Client: The target is the ribonuclease P protein component from an Oscillospiraceae bacterium.

Target sequence: MLFFVSIGVFNMYEIAEKNDRWKKMKNIAIKENHLYTKAYRNGERFVGKYVAVYVLRDYSAKRLCRENPRKEKVNRLGIAVSKKIGGAVERNRAKRIIRAGYNALESNLKKGYLVVISAREAINGMKSTDMAMELERAFAVTHLLLGEQSSQRAEEAEKI

Starting minibinder: DEDAELEARFYRAYERAEETGSFEDNDEYMAVAFQAPMRGLTGLADFDFDGDPDDLFDFFASYQ

Modelled complex:
């Protein structure tokens, strides 16, 4: 028996059985494909020396949040590494570096987005600590950082 | 054949994106990179996504 679940009601554990509802959500997202394409055309992109980064609105984020036990929006991360980057060792390192850099910044990111990161060849010479700096620039350019505008406003207020 | 043609397109798009760094060339590379596994060519790139890959496929397919 399904119930409508409002914000603050936790019967979602019973309703969100590990069943076909997730498959129906997938079909709904496919039907909204033209809106997804339009968001991409107006979306944010960054191409740097080490990575290319795409930040897209996740039009399923509100539905997923409503139907999940945690009631929080999340980001979804995709990582792409061409075999031209190198052998399995180099490609696995690139994936680890990108995920570590992303995880270091995650608490300071807006939520409800699809984030796709593609490795570029220069990544082979990069340290993992440098990746967080590259991604911070990318997320500033793509407007995914949470606190940057607040810091600017605090500085402006102090000038009074 | 078709697989060889798609593989050649993949590597040309990758090399062009690396050469230019432009948005347009990276968009084309990503579109081909997601199309190849849907046609069974899964060995050209490693891909790792925390969600439903159809959401990304539809996004990049719009650039075809």
């Amino acid at each position: 028996m399904l119930f409508f679940v409002s914000i603050g009601v936790f019967n979602m554990y019973e309703i969100a059985e590990k069943n076909d509802r997730w498959k129906k959500m997938k079909n709904i997202a496919i039907k909204e494909n033209h809106l997804y394409t339009k968001a991409y055309r107006n979306g944010e992109r960054f191409v740097g020396k080490y990575v290319a980064v795409y930040v897209l609105r996740d039009y399923s984020a509100k539905r997923l949040c409503r139907e999940n036990p945690r009631k929080e929006k999340v980001n979804r991360l995709g990582i792409a590494v061409s075999k031209k980057i190198g052998g399995a060792v180099e490609r696995n390192r690139a994936k680890r570096i990108i995920r570590a850099g992303y995880n270091a910044l995650e608490s300071n990111l807006k939520k409800g987005y699809l984030v796709v990161i593609s490795a570029r060849e220069a990544i082979n010479g990069m340290k993992s600590t440098d990746m967080a700096m590259e991604l911070e620039r990318a997320f500033a350019v793509t407007h995914l950082l949470l606190g940057e505008q607040s810091s600017q406003r605090a500085e402006e207020a102090e000038k009074i | 054949d078709e697989d060889a043609e798609l593989e050649a397109r993949f590597y040309r798009a990758y090399e062009r994106a690396e050469e230019t760094g432009s948005f347009e060339d990276n968009d084309e590379y990503m579109a081909v990179a997601f199309q190849a596994p849907m046609r069974g060519l899964t060995g050209l790139a490693d891909f790792d996504f925390d969600g439903d890959p159809d959401d990304l496929f539809d996004f990049f397919a719009s650039y075809q």

The structures and outcomes discussed here are model predictions, untested by experiment.

Do leucine in place of the binder's Glu15 and tyrosine in place of its Asp27 leave predicted affinity intact?

Consultant: No, predicted affinity drops sharply, so the starting design remains the current lead. Glu15 forms a salt bridge with target Lys84, while Asp27 pairs with target Arg45 and hydrogen-bonds to target Tyr54. The mutant removes both charges and cannot be placed reliably on the target.

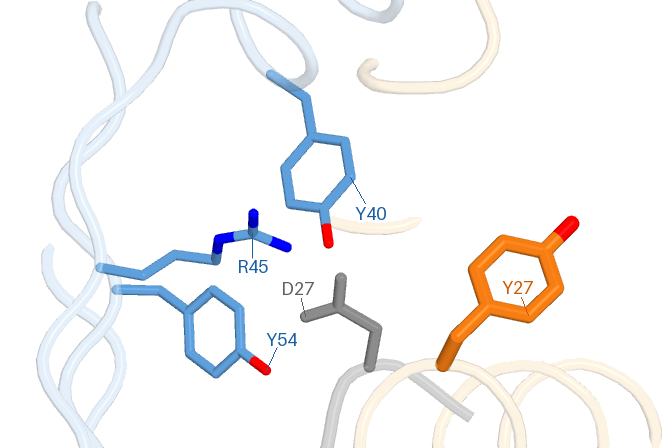
Tyrosine (orange) in place of Asp27 (gray), overlaid on the earlier pose, with target Tyr40, Arg45 and Tyr54 in blue. Only one of the repeated predictions is pictured each time, with dashes for its possible hydrogen bonds; the text counts only contacts that most of the models share.

Client: How would tyrosine in place of Leu44 and alanine in place of Gly51 change the binder's interaction with the target?

Consultant: They are predicted to weaken it greatly, leaving no dependable binding mode. Leu44 shares a backbone hydrogen bond with target Lys83, and Gly51 grazes target Arg76. Both sit in loops, which larger side chains might distort.

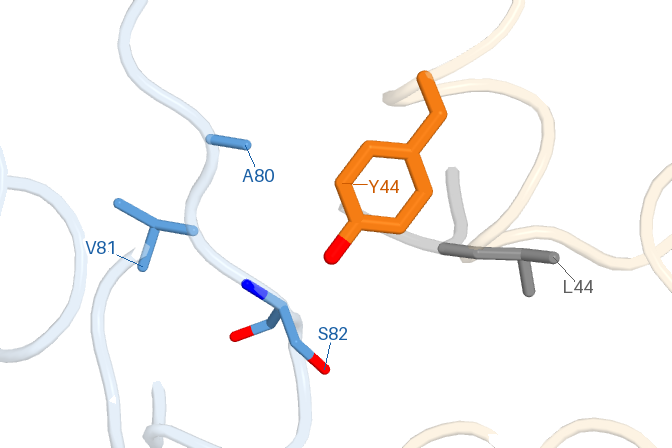
Tyrosine in place of Leu44, overlaid near target Ala80, Val81 and Ser82.

Client: Is complex formation favoured or disfavoured by aspartate in place of the binder's Phe10 and glutamate in place of its Asp52?

Consultant: Strongly disfavoured in the prediction, with no trustworthy placement. Phe10 only brushes target Ser82, as Asp52 does target Arg76, so contacts explain little. Trading an aromatic ring for a charge may destabilise the binder's first helix.

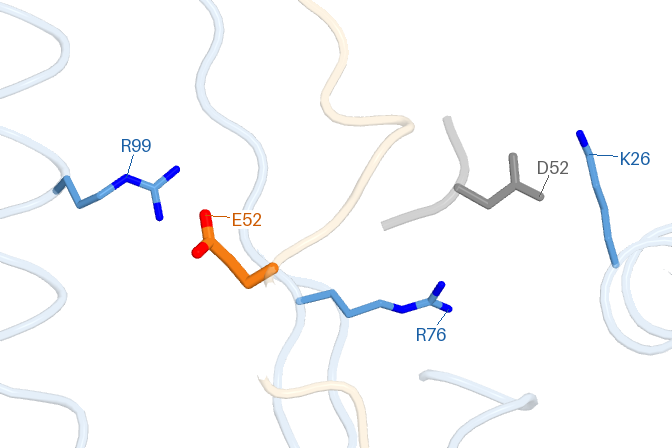
Glutamate in place of Asp52, overlaid near target Lys26, Arg76 and Arg99.

Client: Do lysine in place of Asp50 and valine in place of Leu56 preserve the binder's predicted affinity?

Consultant: No, computed affinity falls steeply, and the mutant's position is uncertain. Asp50, in a loop, pairs with target Arg99, which lysine could repel. Leu56, in the third helix, rests against target Val116, which the shorter valine might not reach.

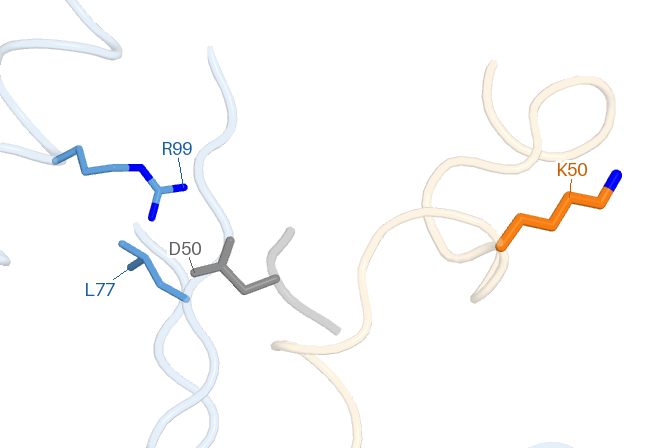
Lysine in place of Asp50, overlaid near target Leu77 and Arg99.

Client: How would leucine in place of Tyr14 and aspartate in place of Glu18 change the interaction?

Consultant: They are expected to weaken it greatly. From the first helix, Tyr14 lies against target Ser82, Lys84 and Glu121, while Glu18 forms a salt bridge with target Arg120. Aspartate keeps the charge but may lack the reach. No reliable complex emerges, and neither mutation can be blamed alone.

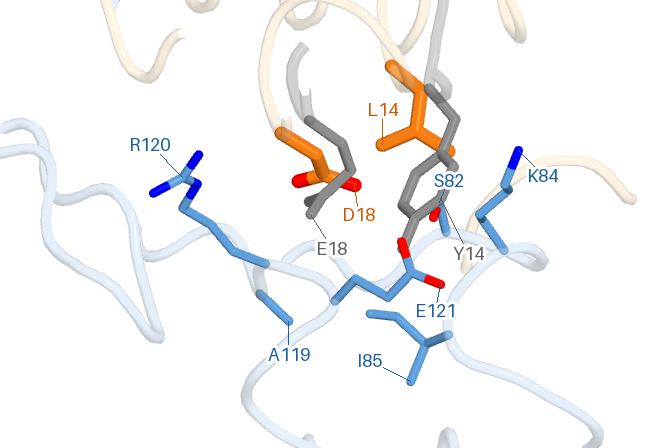
Leucine in place of Tyr14 and aspartate in place of Glu18, with target Lys84, Arg120 and Glu121.

Client: Is complex formation favoured or disfavoured by tryptophan in place of binder Phe10 and alanine in place of Tyr14?

Consultant: Heavily disfavoured, the model predicts, with no clear docking position. Alanine removes the ring lying against target Ser82, Lys84 and Glu121, while the bulkier tryptophan, one helical turn away, may crowd its surroundings.

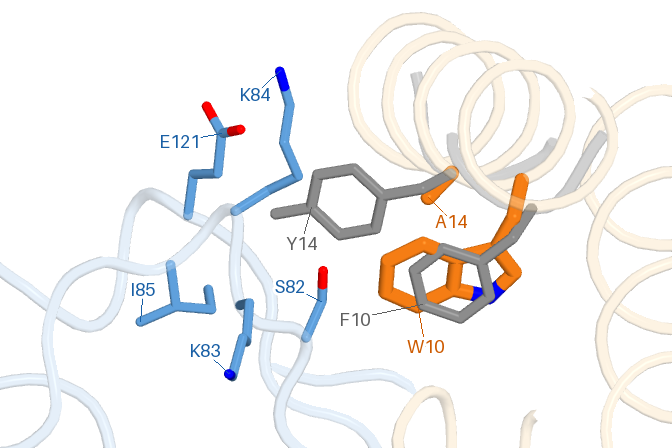
Tryptophan in place of Phe10 and alanine in place of Tyr14, overlaid near target Ser82, Lys84 and Glu121.

Client: Do tyrosine in place of Leu44 and methionine in place of Tyr63 leave predicted affinity intact?

Consultant: No, modelled affinity drops greatly, and the new contacts are unresolved. Tyr63, in the third helix, touches and hydrogen-bonds to target Tyr40, and methionine lacks its ring and hydroxyl. Tyrosine at 44 again accompanies a large loss, though never in isolation.

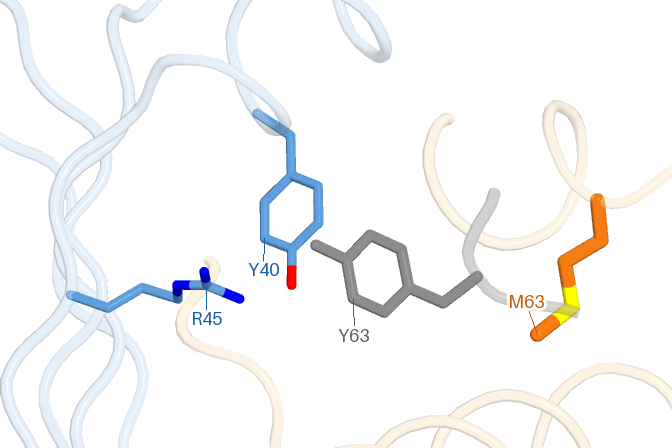
Methionine in place of Tyr63, overlaid near target Tyr40 and Arg45.

Client: How would arginine in place of Glu18 and threonine in place of Asp55 change the interaction?

Consultant: The prediction is a much weaker interaction, without a settled arrangement. Glu18 and Asp55 pair with target Arg120 and Arg76, respectively. Reversing one charge and removing the other probably suits this basic surface poorly.

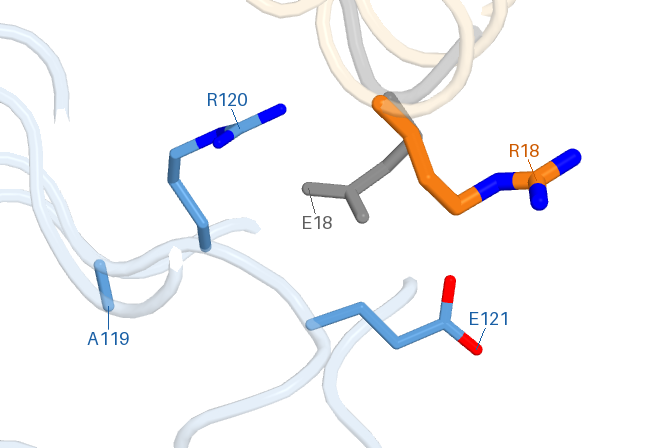
Arginine in place of Glu18, with target Ala119, Arg120 and Glu121.

Client: Is complex formation favoured or disfavoured by histidine in place of Asp27 and methionine in place of Tyr63?

Consultant: Disfavoured in the model. His27 meets target Tyr40 and Tyr54, but loses aspartate's salt bridge to target Arg45 and its hydrogen bonds. Met63 leaves target Tyr40 for Tyr54 and Leu56. The binder shifts, and new packing elsewhere apparently fails to compensate.

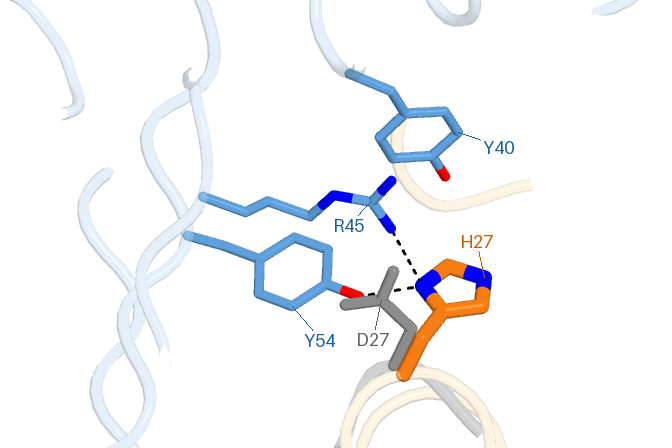
Histidine in place of Asp27, with target Tyr40, Arg45 and Tyr54.

Client: Do phenylalanine in place of Ala45 and proline in place of Asp50 preserve predicted affinity?

Consultant: No, computed affinity drops sharply. The binder moves and Phe45 settles against target Ser82, but position 50 loses its salt bridge to target Arg99 and its backbone hydrogen bond to target Leu77. Proline has neither a charge nor an amide hydrogen, which may explain those losses.

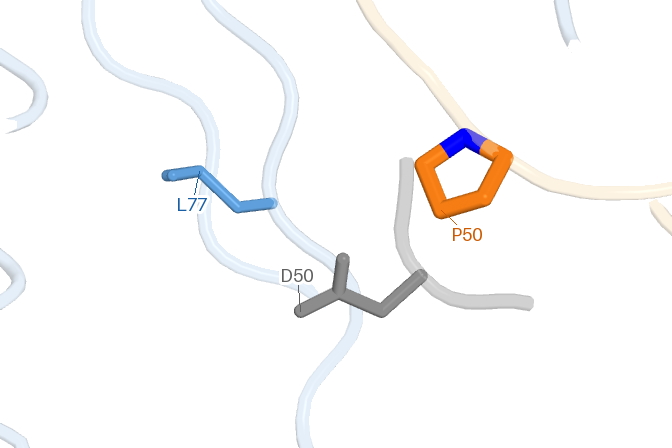
Proline in place of Asp50, with target Leu77.

Client: How would asparagine in place of both Tyr14 and Gly21 change the interaction?

Consultant: It is predicted to weaken it severely, leaving the placement doubtful. Asparagine offers target Lys84 and Glu121 less packing surface than tyrosine. Gly21 merely skims target Val47 and Arg120, but its loop may need glycine's flexibility.

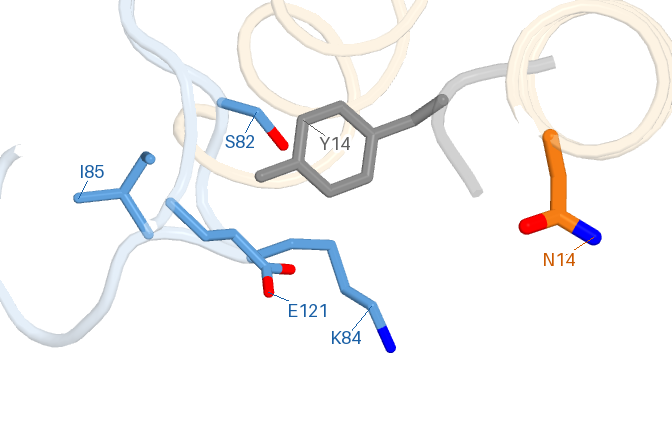
Asparagine in place of Tyr14, overlaid near target Ser82, Lys84 and Glu121.

Client: Is complex formation favoured or disfavoured by aspartate in place of Ala45 and methionine in place of Asp46?

Consultant: Strongly disfavoured by prediction, with no credible binding geometry. Asp46, on the binder's strand, forms salt bridges with target Arg91 and Lys95. Neighbouring strand side chains point in opposite directions, so an acid at 45 probably cannot take over.

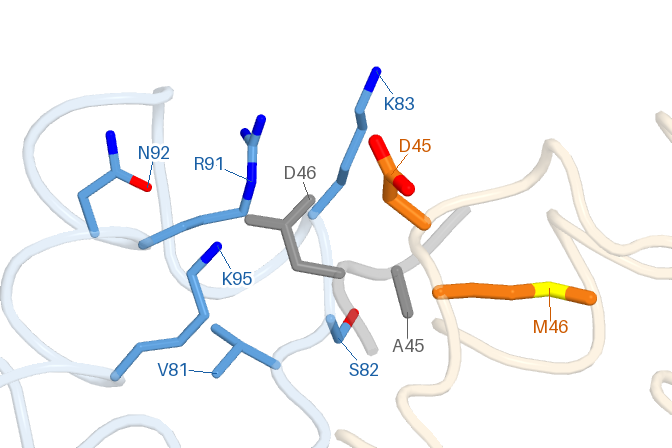
Aspartate in place of Ala45 and methionine in place of Asp46, overlaid near target Ser82, Arg91 and Lys95.

Client: Do leucine in place of Phe49 and phenylalanine in place of Tyr63 leave predicted affinity intact?

Consultant: No, modelled affinity drops. Phe49, on the strand, nestles against target Arg76, Leu77, Gly78 and Leu114, whereas leucine only grazes Leu77 and Gly78, suggesting the ring fills this site better. In the shifted complex, Phe63 meets target Ala39 and Leu56 instead of Tyr40, which could also matter.

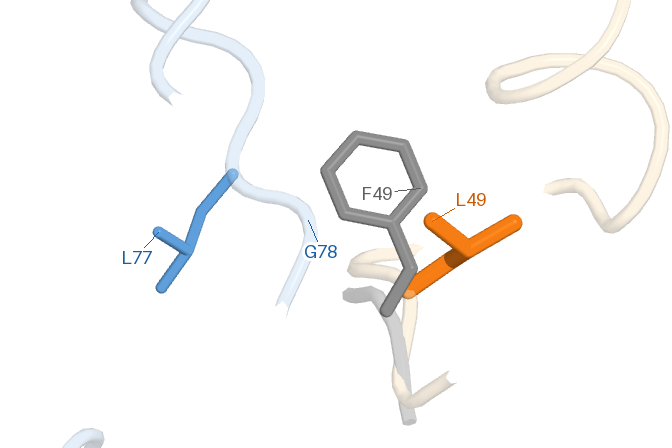
Leucine in place of Phe49, with target Leu77 and Gly78.

Client: How would histidine in place of Glu15 and alanine in place of Leu44 change the interaction?

Consultant: They are expected to weaken it greatly, with no reliable placement. Histidine removes the charge paired with target Lys84. Alanine could still make Leu44's backbone bond to target Lys83, so that contact does not explain any need for leucine.

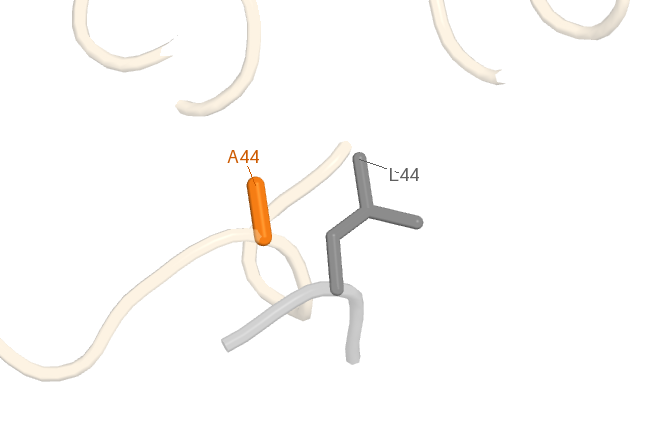
Alanine in place of Leu44, overlaid on the earlier pose.

Client: Is complex formation favoured or disfavoured by proline in place of Phe23 and glutamate in place of Gln35?

Consultant: Favoured in the prediction, and this mutant becomes the current lead. Pro23 keeps phenylalanine's contacts with target Arg45 and Val47, and sits early in the second helix, where proline is often tolerated. Gln35 has no steady partner, and Glu35 only brushes target Asn33, though its charge may suit a basic target. The binder shifts, adding a hydrogen bond from Asn26 to target Tyr54 and packing between Phe57 and target Met25. Neither mutation can be credited alone.

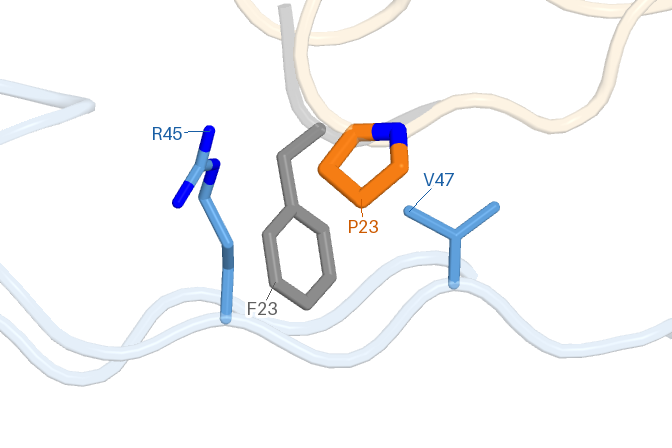
Proline in place of Phe23, with target Arg45 and Val47.

Client: Does aspartate in place of both Gly51 and Tyr63 leave the current lead's predicted affinity intact?

Consultant: No, computed affinity falls steeply. In the current lead, Tyr63 lies against target Ala39, Asn42 and Tyr59, but Asp63 finds no steady partner. Position 51 trades a glancing contact with target Arg76 for one with Lys26. As the binder moves, Phe49 and Asp55 both lose target Arg76. Extra negative charge is evidently not enough.

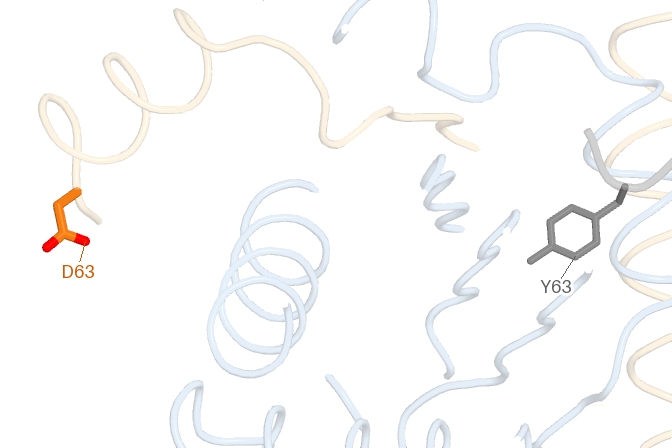
Aspartate in place of Tyr63, with the earlier binder overlaid on the new pose.

Client: How would leucine in place of Tyr14 and phenylalanine in place of Tyr63 change the interaction?

Consultant: They are predicted to strengthen it, and both join Pro23 and Glu35 in the current lead. Leu14 keeps contact with target Lys84 but gives up Ser82 and Glu121, while Phe63 moves onto target Tyr54. The binder repositions, bringing Pro53 against target Phe10 and pairing Asp48 with target Arg99, although Glu15 loses its salt bridge. Both mutations appear earlier in poorer mutants, so their effects probably depend on the accompanying changes.

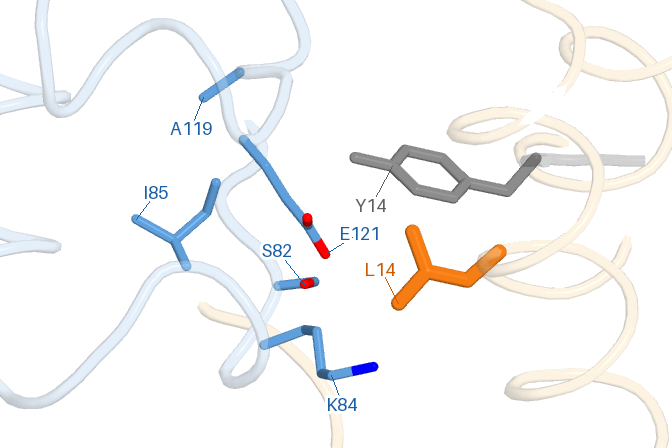
Leucine in place of Tyr14, with target Ser82, Lys84 and Glu121.

Client: Is complex formation favoured or disfavoured by phenylalanine in place of Leu14 and serine in place of Ala31?

Consultant: Disfavoured, according to the model. Phe14 regains target Ser82 and Glu121, but the binder shifts and Asp50 loses its packing against target Arg76 and a hydrogen bond to target Leu77. Position 31 has no steady target contact either way, though serine may make its helix less stable.

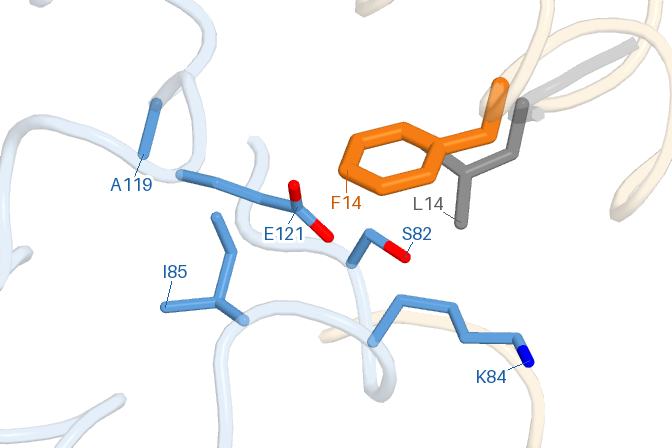
Phenylalanine in place of Leu14, with target Ser82, Lys84 and Glu121.

Client: Do aspartate in place of Pro23 and tyrosine in place of Phe63 preserve predicted affinity?

Consultant: No, expected affinity drops sharply, with no dependable complex. Pro23 rests against target Arg45 and Val47, and a charge may sit poorly beside that valine. Tyrosine adds a hydroxyl to the ring touching target Tyr54, but earlier leads tolerate it, making aspartate the likelier cause.

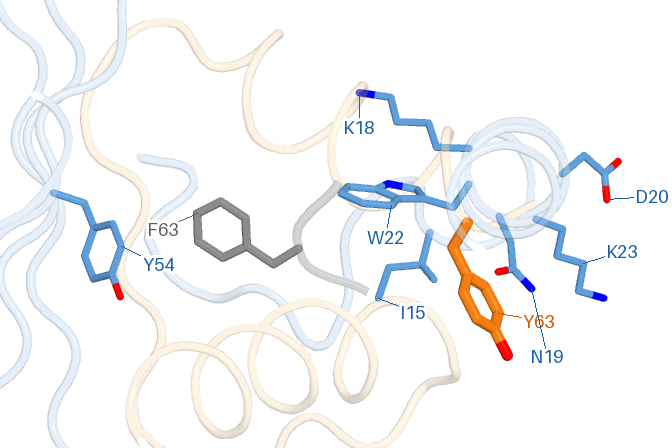
Tyrosine in place of Phe63, overlaid near target Lys18, Trp22 and Tyr54.

Client: Which design is best overall, and what does this target want from a binder?

Consultant: The best carries Leu14, Pro23, Glu35 and Phe63. It is predicted to be far better than the starting design, with a confidently modelled interface.

Final sequence: DEDAELEARFYRALERAEETGSPEDNDEYMAVAFEAPMRGLTGLADFDFDGDPDDLFDFFASFQ

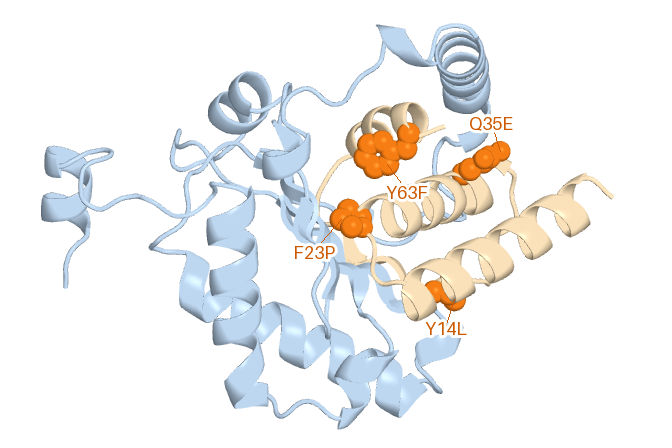
The final complex, with the target pale blue, the binder pale orange and the mutated side chains as orange spheres.

Consultant: The predictions favour a binder strand whose backbone pairs with the target's, joining binder Asp46, Asp48 and the adjoining Asp50 to target Val81, Ile79 and Leu77. Around it, they favour acids facing basic residues: Glu18 with target Arg120, Asp27 with target Arg45, Asp46 with target Arg91 and Lys95, Asp48 with target Arg99, and Asp55 with target Arg76.

They also favour nonpolar packing, with Phe49 against target Leu114, Leu56 and Phe60 against target Val116, and Met30 and Phe63 against target Tyr54. Leucine at 14 and proline at 23 suffice in this combination.

The predictions argue against removing or reversing the acids along that interface, putting proline at 50, shrinking Phe49, replacing Leu44, or placing aspartate at 23 or 63. Because the mutations come in pairs, each preference remains an inference.